A tyrosine stands out from one of this target's helices, with a phenylalanine nearby and lysines and an arginine around them. The target is a DUF2493 domain-containing protein from unclassified Zobellviridae, and we are going to follow a 91-residue minibinder designed against that patch. Nothing here rests on measurement; every structure and outcome is computed.

Here is the target: MKLAIIGSRSIVDDAWTLRTVDKAVKELNPTCILMGAARGPDAAVSHYAESHDIDLVRFLPYHLLDPVANFDSKHFFIRTKQIINNADHVLALWDTKSSGTQYAIRYAQKLEIPVNVVKFVW

And here is the starting binder: QDYEDYYLDEEKYAMIIERYGGYYNVLILPFDDDDLSDENIVYYEILEEKGMTEEVIEEVIEWFEENADKPIEELREELKELLEELLGIEL

Structure prediction before any mutation:
Amino acid sequence: MKLAIIGSRSIVDDAWTLRTVDKAVKELNPTCILMGAARGPDAAVSHYAESHDIDLVRFLPYHLLDPVANFDSKHFFIRTKQIINNADHVLALWDTKSSGTQYAIRYAQKLEIPVNVVKFVW
Amino acid sequence: QDYEDYYLDEEKYAMIIERYGGYYNVLILPFDDDDLSDENIVYYEILEEKGMTEEVIEEVIEWFEENADKPIEELREELKELLEELLGIEL
Repeated sequence: MKLAIIGSRSIVDDAWTLRTVDKAVKELNPTCILMGAARGPDAAVSHYAESHDIDLVRFLPYHLLDPVANFDSKHFFIRTKQIINNADHVLALWDTKSSGTQYAIRYAQKLEIPVNVVKFVW
Repeated sequence: QDYEDYYLDEEKYAMIIERYGGYYNVLILPFDDDDLSDENIVYYEILEEKGMTEEVIEEVIEWFEENADKPIEELREELKELLEELLGIEL
């Protein structure tokens, strides 16, 4: 079972992220975590996967994969679709404000992939 | 930096208008999973000082709600023309 974890970049509370991920991992027992890279909760999730010997697959936006490509916000959304297309279940860590996370939730729902939405309120 | 994001979804597409880094990003994103190329995404960057007021944003939203059943290439061209007219710019 492959668990995608999509988080709003504004969520920088690592303790909350780790508790939330730990709860979902214990309930769903994923063999693999699918995620993006380097923003918001992503570093905490990466640390969790390493500490618990869970396979981790990172999806990078195209402008980070091609050394001559320019930055392009569209690449983040394409990367989001790639993550979700490969998932059996989605955990969305949502600050209730991020439209990128909201799109990800709706995209997964339209593909009929199960989604757990956990809202971060600060 | 406070953000006010606008998110709308229709049957075939979502629209996002987000303010980040001195720009407004205006996006139309397909829900179709068949093609992951960026040619199916409409995207315009607009400097904050160009006048993306609440009134302009509401006009763009209303246009999207009325036209979201169109093919993506028609949406791309119509959104370009709408933003150019409302803001007095060239995209």

The tyrosine is the target's Tyr103, and the phenylalanine is Phe77. The binder's strands cover them with Tyr7, Ala14, Ile16, Leu27 and Leu29, joined by Phe31 from a loop, while the backbone of its Pro30 hydrogen bonds to the target's Lys81 and Tyr103. Each mutant is made from the current lead, the best design so far, and compared with it.

Introduced into the starting design, E18R and Y20H produce a predicted gain in binding. Both sit on the binder's second strand. Glu18 only grazes the target's Ser99, whereas Arg18 lies against Phe77. Meanwhile, His20 gives up most of the contact that Tyr20 has with the target's Arg9. Arginine's long chain and flat, charged tip suit an aromatic neighbour, which may explain the gain, though we cannot separate the two substitutions. This mutant becomes the current lead.

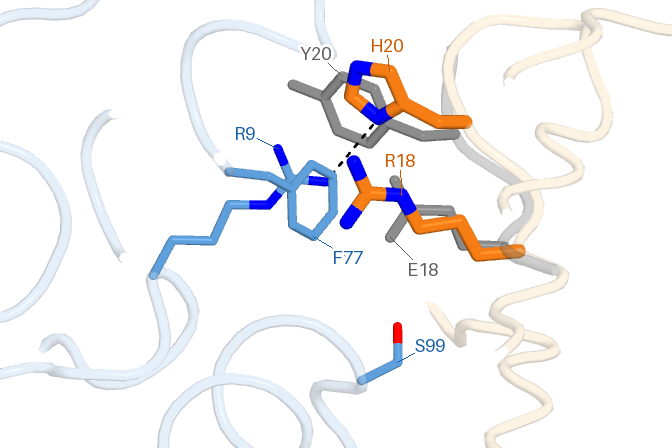
Here are Y20H and E18R, with old side chains in gray, new ones in orange, and the target's Arg9, Phe77 and Ser99 in blue. Only one of the repeated predictions is pictured each time, with dashes for its possible hydrogen bonds; the text counts only contacts that most of the models share.

Consider D5E with N25D, which tends to leave predicted binding about where it is. On the first strand, Glu5 reproduces the hydrogen bonds of Asp5 to the backbone and side chain of the target's Ser99. On the third, Asp25 just brushes the target's Ser73, where Asn25 has no steady contact. Little changes, and we keep the current lead.

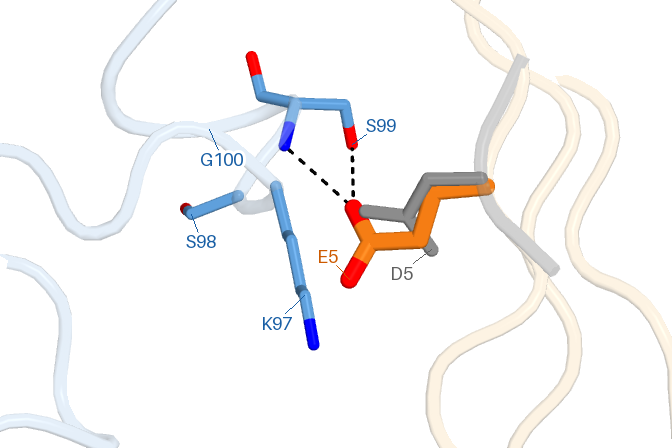
D5E appears beside the target's Lys97, Ser98, Ser99 and Gly100.

The predicted effect of Y7F, D9S and I16Y is that binding gets far weaker. The mutant has no reliable modelled position on the target, so we can only reason from the old contacts. Serine cannot replace the salt bridge from the first strand's Asp9 to the target's Arg106. Position 7 loses its hydroxyl, and a tyrosine may be too bulky where Ile16 meets the target's Phe77 and Ser99.

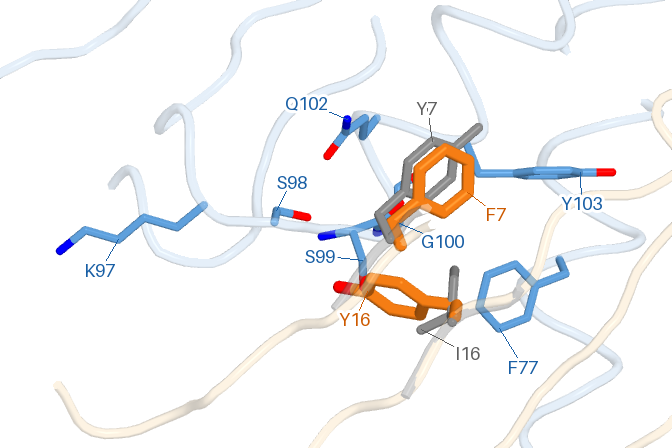
Y7F and I16Y are laid onto the earlier design's pose, near the target's Phe77, Ser99, Gln102 and Tyr103.

In the current lead, Y7F and L36V produce a loss in predicted binding. Phe7 still touches the target's Gln102 and Tyr103 but trades Ser99 for Arg106. In a binder loop, Leu36 rests on the target's Lys81, which the shorter valine hardly reaches, and the binder's Pro30 loses its backbone hydrogen bond to that lysine. A looser hold on either Ser99 or Lys81 could be the cause.

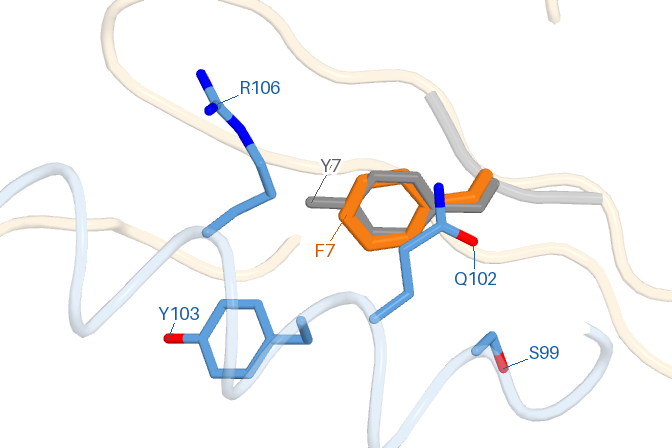
We see Y7F among the target's Ser99, Gln102, Tyr103 and Arg106.

Now consider Y7F, D38Y and I41L, which together are predicted to worsen binding greatly. Locally, the loop changes look attractive. Tyr38 removes a negative charge near the target's Asp72, lies against Lys74, His75 and Ile78, and hydrogen bonds to His75, while Leu41 keeps isoleucine's partners, Lys74 and Ile78. But the binder's Phe7 again leaves Ser99, and its Pro30 again loses the bond to Lys81. The added contacts apparently do not make up for what is disturbed.

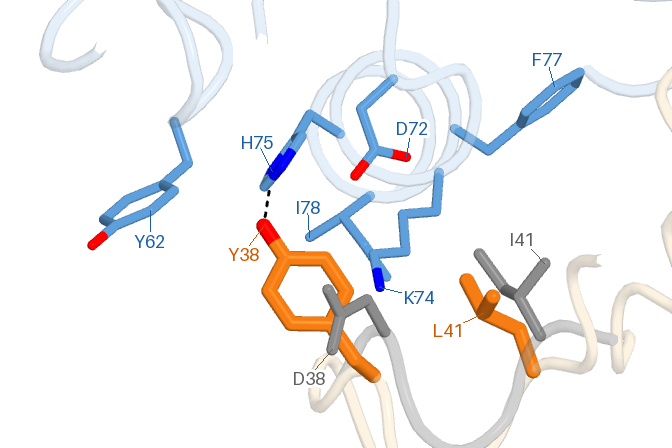
D38Y and I41L are shown with target residues including Asp72, Lys74, His75 and Ile78.

With R18E, F31K and I41S, the expected effect is much weaker binding. No convincing complex emerges. In the current lead, the binder's Phe31 nestles among the target's Tyr103, Arg106, Tyr107 and Lys110, so lysine there would remove a ring and bring positive charge toward positive neighbours. Ser41 would also offer little to the target's Lys74 and Ile78, and Glu18 would probably forfeit arginine's contact with Phe77.

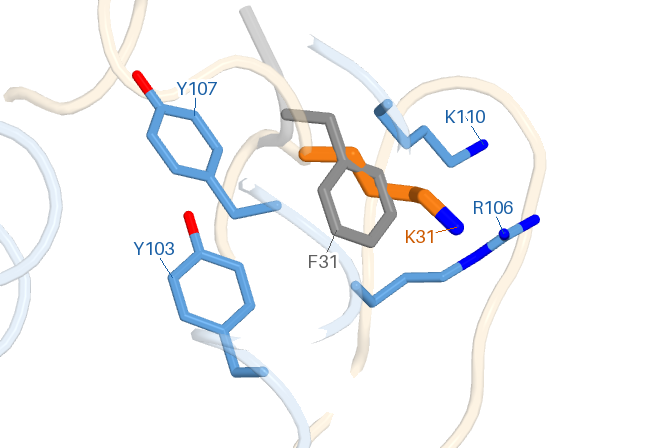
F31K is placed on the earlier design's pose, amid the target's Tyr103, Arg106, Tyr107 and Lys110.

Put into the current lead, R18E and F31S produce a large predicted loss. Again the binder cannot be placed with confidence. The starting design does form a modelled interface with Glu18, so suspicion falls mainly on position 31. Since serine is uncharged, the problem it shares with lysine is plausibly the missing aromatic ring.

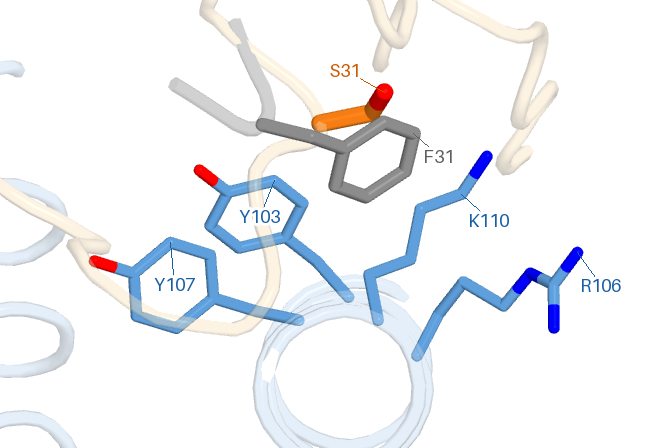
F31S, superimposed on the earlier pose, faces the target's Tyr103, Arg106, Tyr107 and Lys110.

Take D5E, Y7F and D32E, which sharply worsen computed binding. Glu5 keeps its hydrogen bonds to the target's Ser99, but Phe7 once more exchanges that serine for Arg106. The backbone of the loop residue Asp32 bonds to the target's Lys81; with Glu32 that bond disappears, as does the one from Pro30. A new salt bridge from the binder's Asp38 to the target's Lys74 evidently cannot compensate. Notice that every Y7F mutant with a usable structure loses the same Pro30 bond, hinting that the hydroxyl helps seat the whole binder.

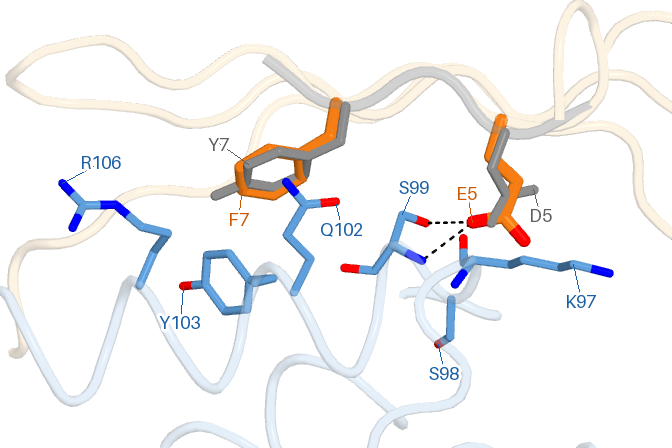
Y7F and D5E are drawn with the target's Lys97, Ser98, Ser99, Gln102, Tyr103 and Arg106.

The expected effect of Y3F, D9H and R18V is that binding gets far weaker. We have no trustworthy structure to inspect. The binder's Tyr3, in a loop, has no steady target contact to lose. Histidine at position 9, however, removes the negative charge paired with the target's Arg106, and valine at 18 lacks arginine's reach toward Phe77, making those two the likelier culprits.

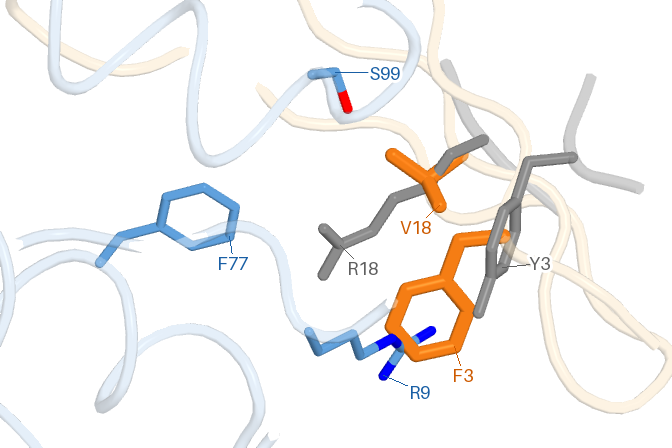
Y3F and R18V are overlaid on the earlier pose, with the target's Arg9, Phe77 and Ser99.

Introduced together, E11D, H20N and P30A produce a steep loss in predicted binding. The binder's placement is uncertain, and the old contacts offer no clear explanation. His20 only skims the target's Arg9, while Glu11, in a loop, bonds to the target's Lys110 through its backbone, as Pro30 does to Lys81 and Tyr103. Perhaps proline's rigidity holds the third strand in shape for those bonds.

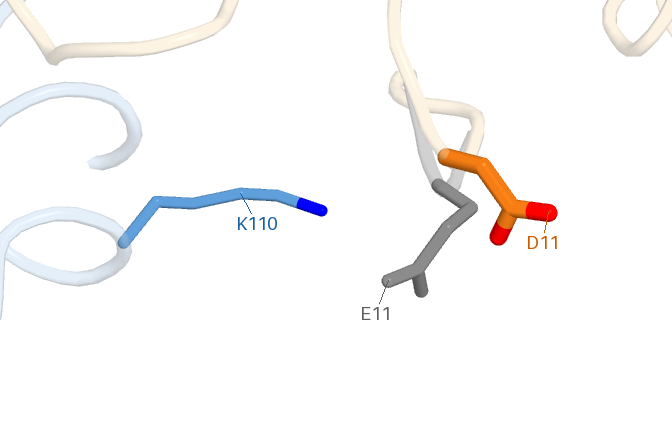
E11D is set on the earlier pose, next to the target's Lys110.

Consider A14V with L29I, which tends to make modelled binding much worse. No dependable arrangement appears. In the current lead, the second strand's Ala14 sits against the target's Tyr103, and the third strand's Leu29 touches both that ring and Phe77. Isoleucine is the same size as leucine, but valine adds bulk to alanine, so crowding at Tyr103 is a reasonable guess.

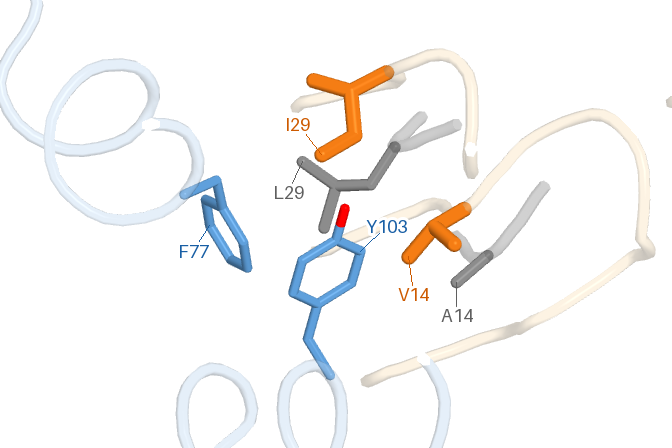
L29I and A14V appear with the target's Phe77 and Tyr103.

The computed effect of D5P and L29H is far weaker binding, again without a settled complex. Proline cannot offer aspartate's side-chain hydrogen bonds to the target's Ser99, and it often distorts a strand. Histidine would put a polar ring where leucine gives Phe77 and Tyr103 a greasy surface. Either could account for the loss.

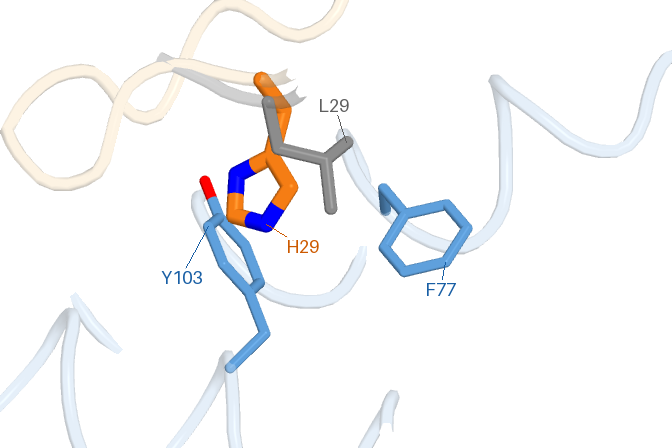
L29H is laid over the earlier pose, beside the target's Phe77 and Tyr103.

Made in the current lead, A14L, I16V and I41L produce a large drop in predicted binding. We cannot say where this mutant sits. Leu41 keeps its contacts in an earlier mutant, while valine at 16 would offer less to the target's Phe77 and Ser99. Leucine at 14 is bigger still than valine, which fits the idea that there is little room against Tyr103.

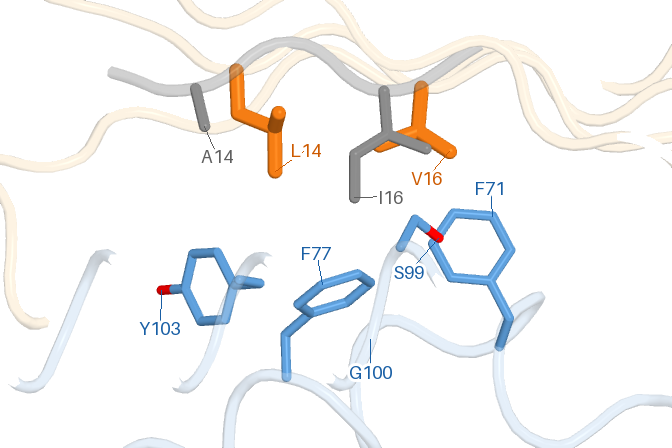
I16V and A14L are shown near the target's Phe71, Phe77, Ser99, Gly100 and Tyr103.

Now take E10L and L36A, which are expected to worsen binding greatly. Both lie in binder loops. Glu10 makes a backbone hydrogen bond to the target's Lys110, which Leu10 merely grazes. Ala36 still touches the target's Lys81, and the binder's Asp33 even gains a salt bridge to that lysine and a backbone bond to Tyr107. Yet Asp5 loses its bond to the backbone of the target's Ser99. The binder may have shifted unfavorably, though these contacts hardly explain so large a loss.

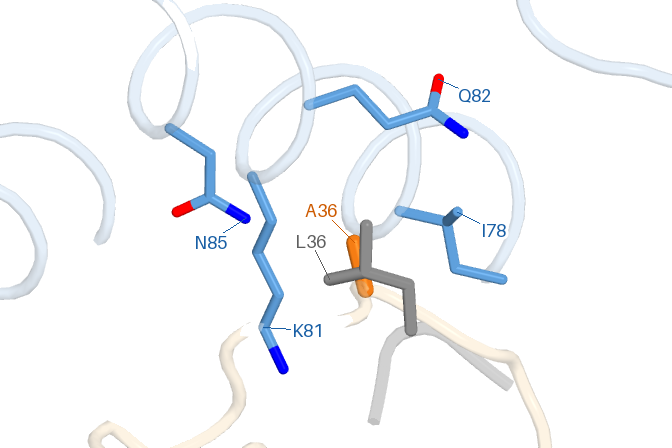
L36A is seen with the target's Ile78, Lys81, Gln82 and Asn85.

The predicted effect of D5E, N25D and L29I is that binding gets stronger. Glu5 preserves the bonds to the target's Ser99, Ile29 covers Phe77 and Tyr103 as leucine does, and Asp25 now hydrogen bonds to the target's Ser73. Recall that D5E and N25D by themselves change little, so in their company L29I makes the difference, perhaps by settling the third strand so that Asp25 reaches its partner. That also points toward A14V as the trouble in the earlier pair. This mutant becomes the current lead.

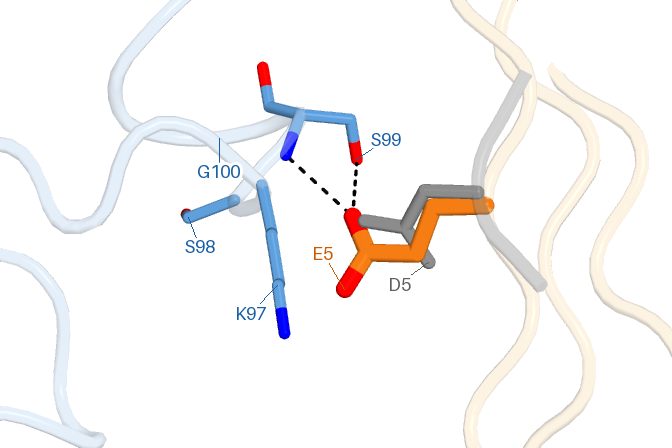
Here D5E lies alongside the target's Lys97, Ser98, Ser99 and Gly100.

Introduced into this new lead, E5R, L36F and I41G produce a heavy loss in predicted binding. No credible complex is found. Arginine would replace the acidic group that accepts hydrogen bonds from the target's Ser99, phenylalanine may fit poorly against Lys81, and glycine leaves no side chain for Lys74 and Ile78. We cannot tell which matters most.

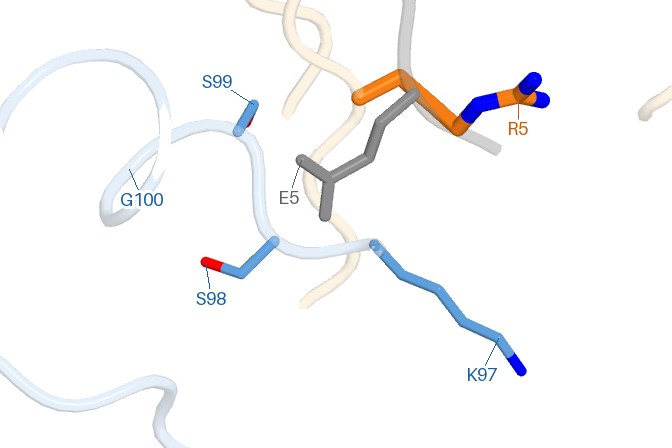
E5R is pictured with the target's Lys97, Ser98, Ser99 and Gly100.

The best design overall therefore carries D5E, E18R, Y20H, N25D and L29I. It is predicted to bind far better than the starting binder, with a confidently modelled interface.

Here is its sequence: QDYEEYYLDEEKYAMIIRRHGGYYDVLIIPFDDDDLSDENIVYYEILEEKGMTEEVIEEVIEWFEENADKPIEELREELKELLEELLGIEL

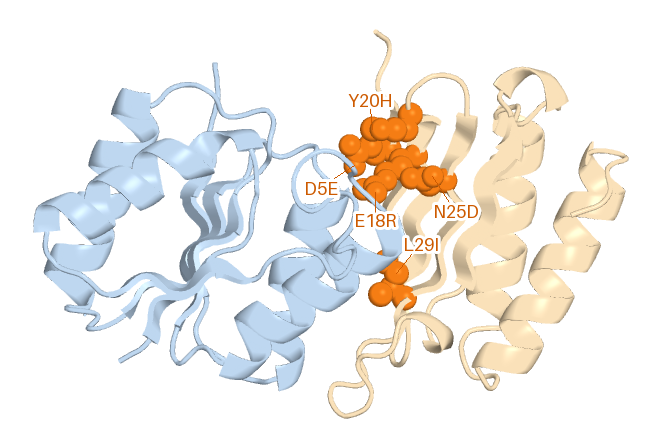
The whole final complex has the target in pale blue and the binder in pale orange, with side chains that differ from the start as orange spheres.

So what does this target want? The predictions favor a closely fitted nonpolar surface over its Phe77 and Tyr103, supplied by the binder's small Ala14, aliphatic Ile16, Leu27 and Ile29, and aromatic Tyr7 and Phe31. Around that, they favor an acid at binder position 5 for the target's Ser99, another at 9 for Arg106, and Arg18 and Asp25, which both hydrogen bond to the target's Ser73 in the final model. The target's Lys81 is held by the backbones of the binder's Pro30 and Asp32 and by Leu36, while Ile41 covers the target's Lys74 and Ile78.

Because the substitutions come in groups, the warnings are inferences. The predictions disfavor extra bulk at binder position 14, removing the hydroxyl at 7, the acid at 5 or 9 or the ring at 31, a polar residue at 29, and shrinking 36 or 41. Above all, they favor keeping the central fit and its hydrogen bonds intact over collecting new contacts at the rim.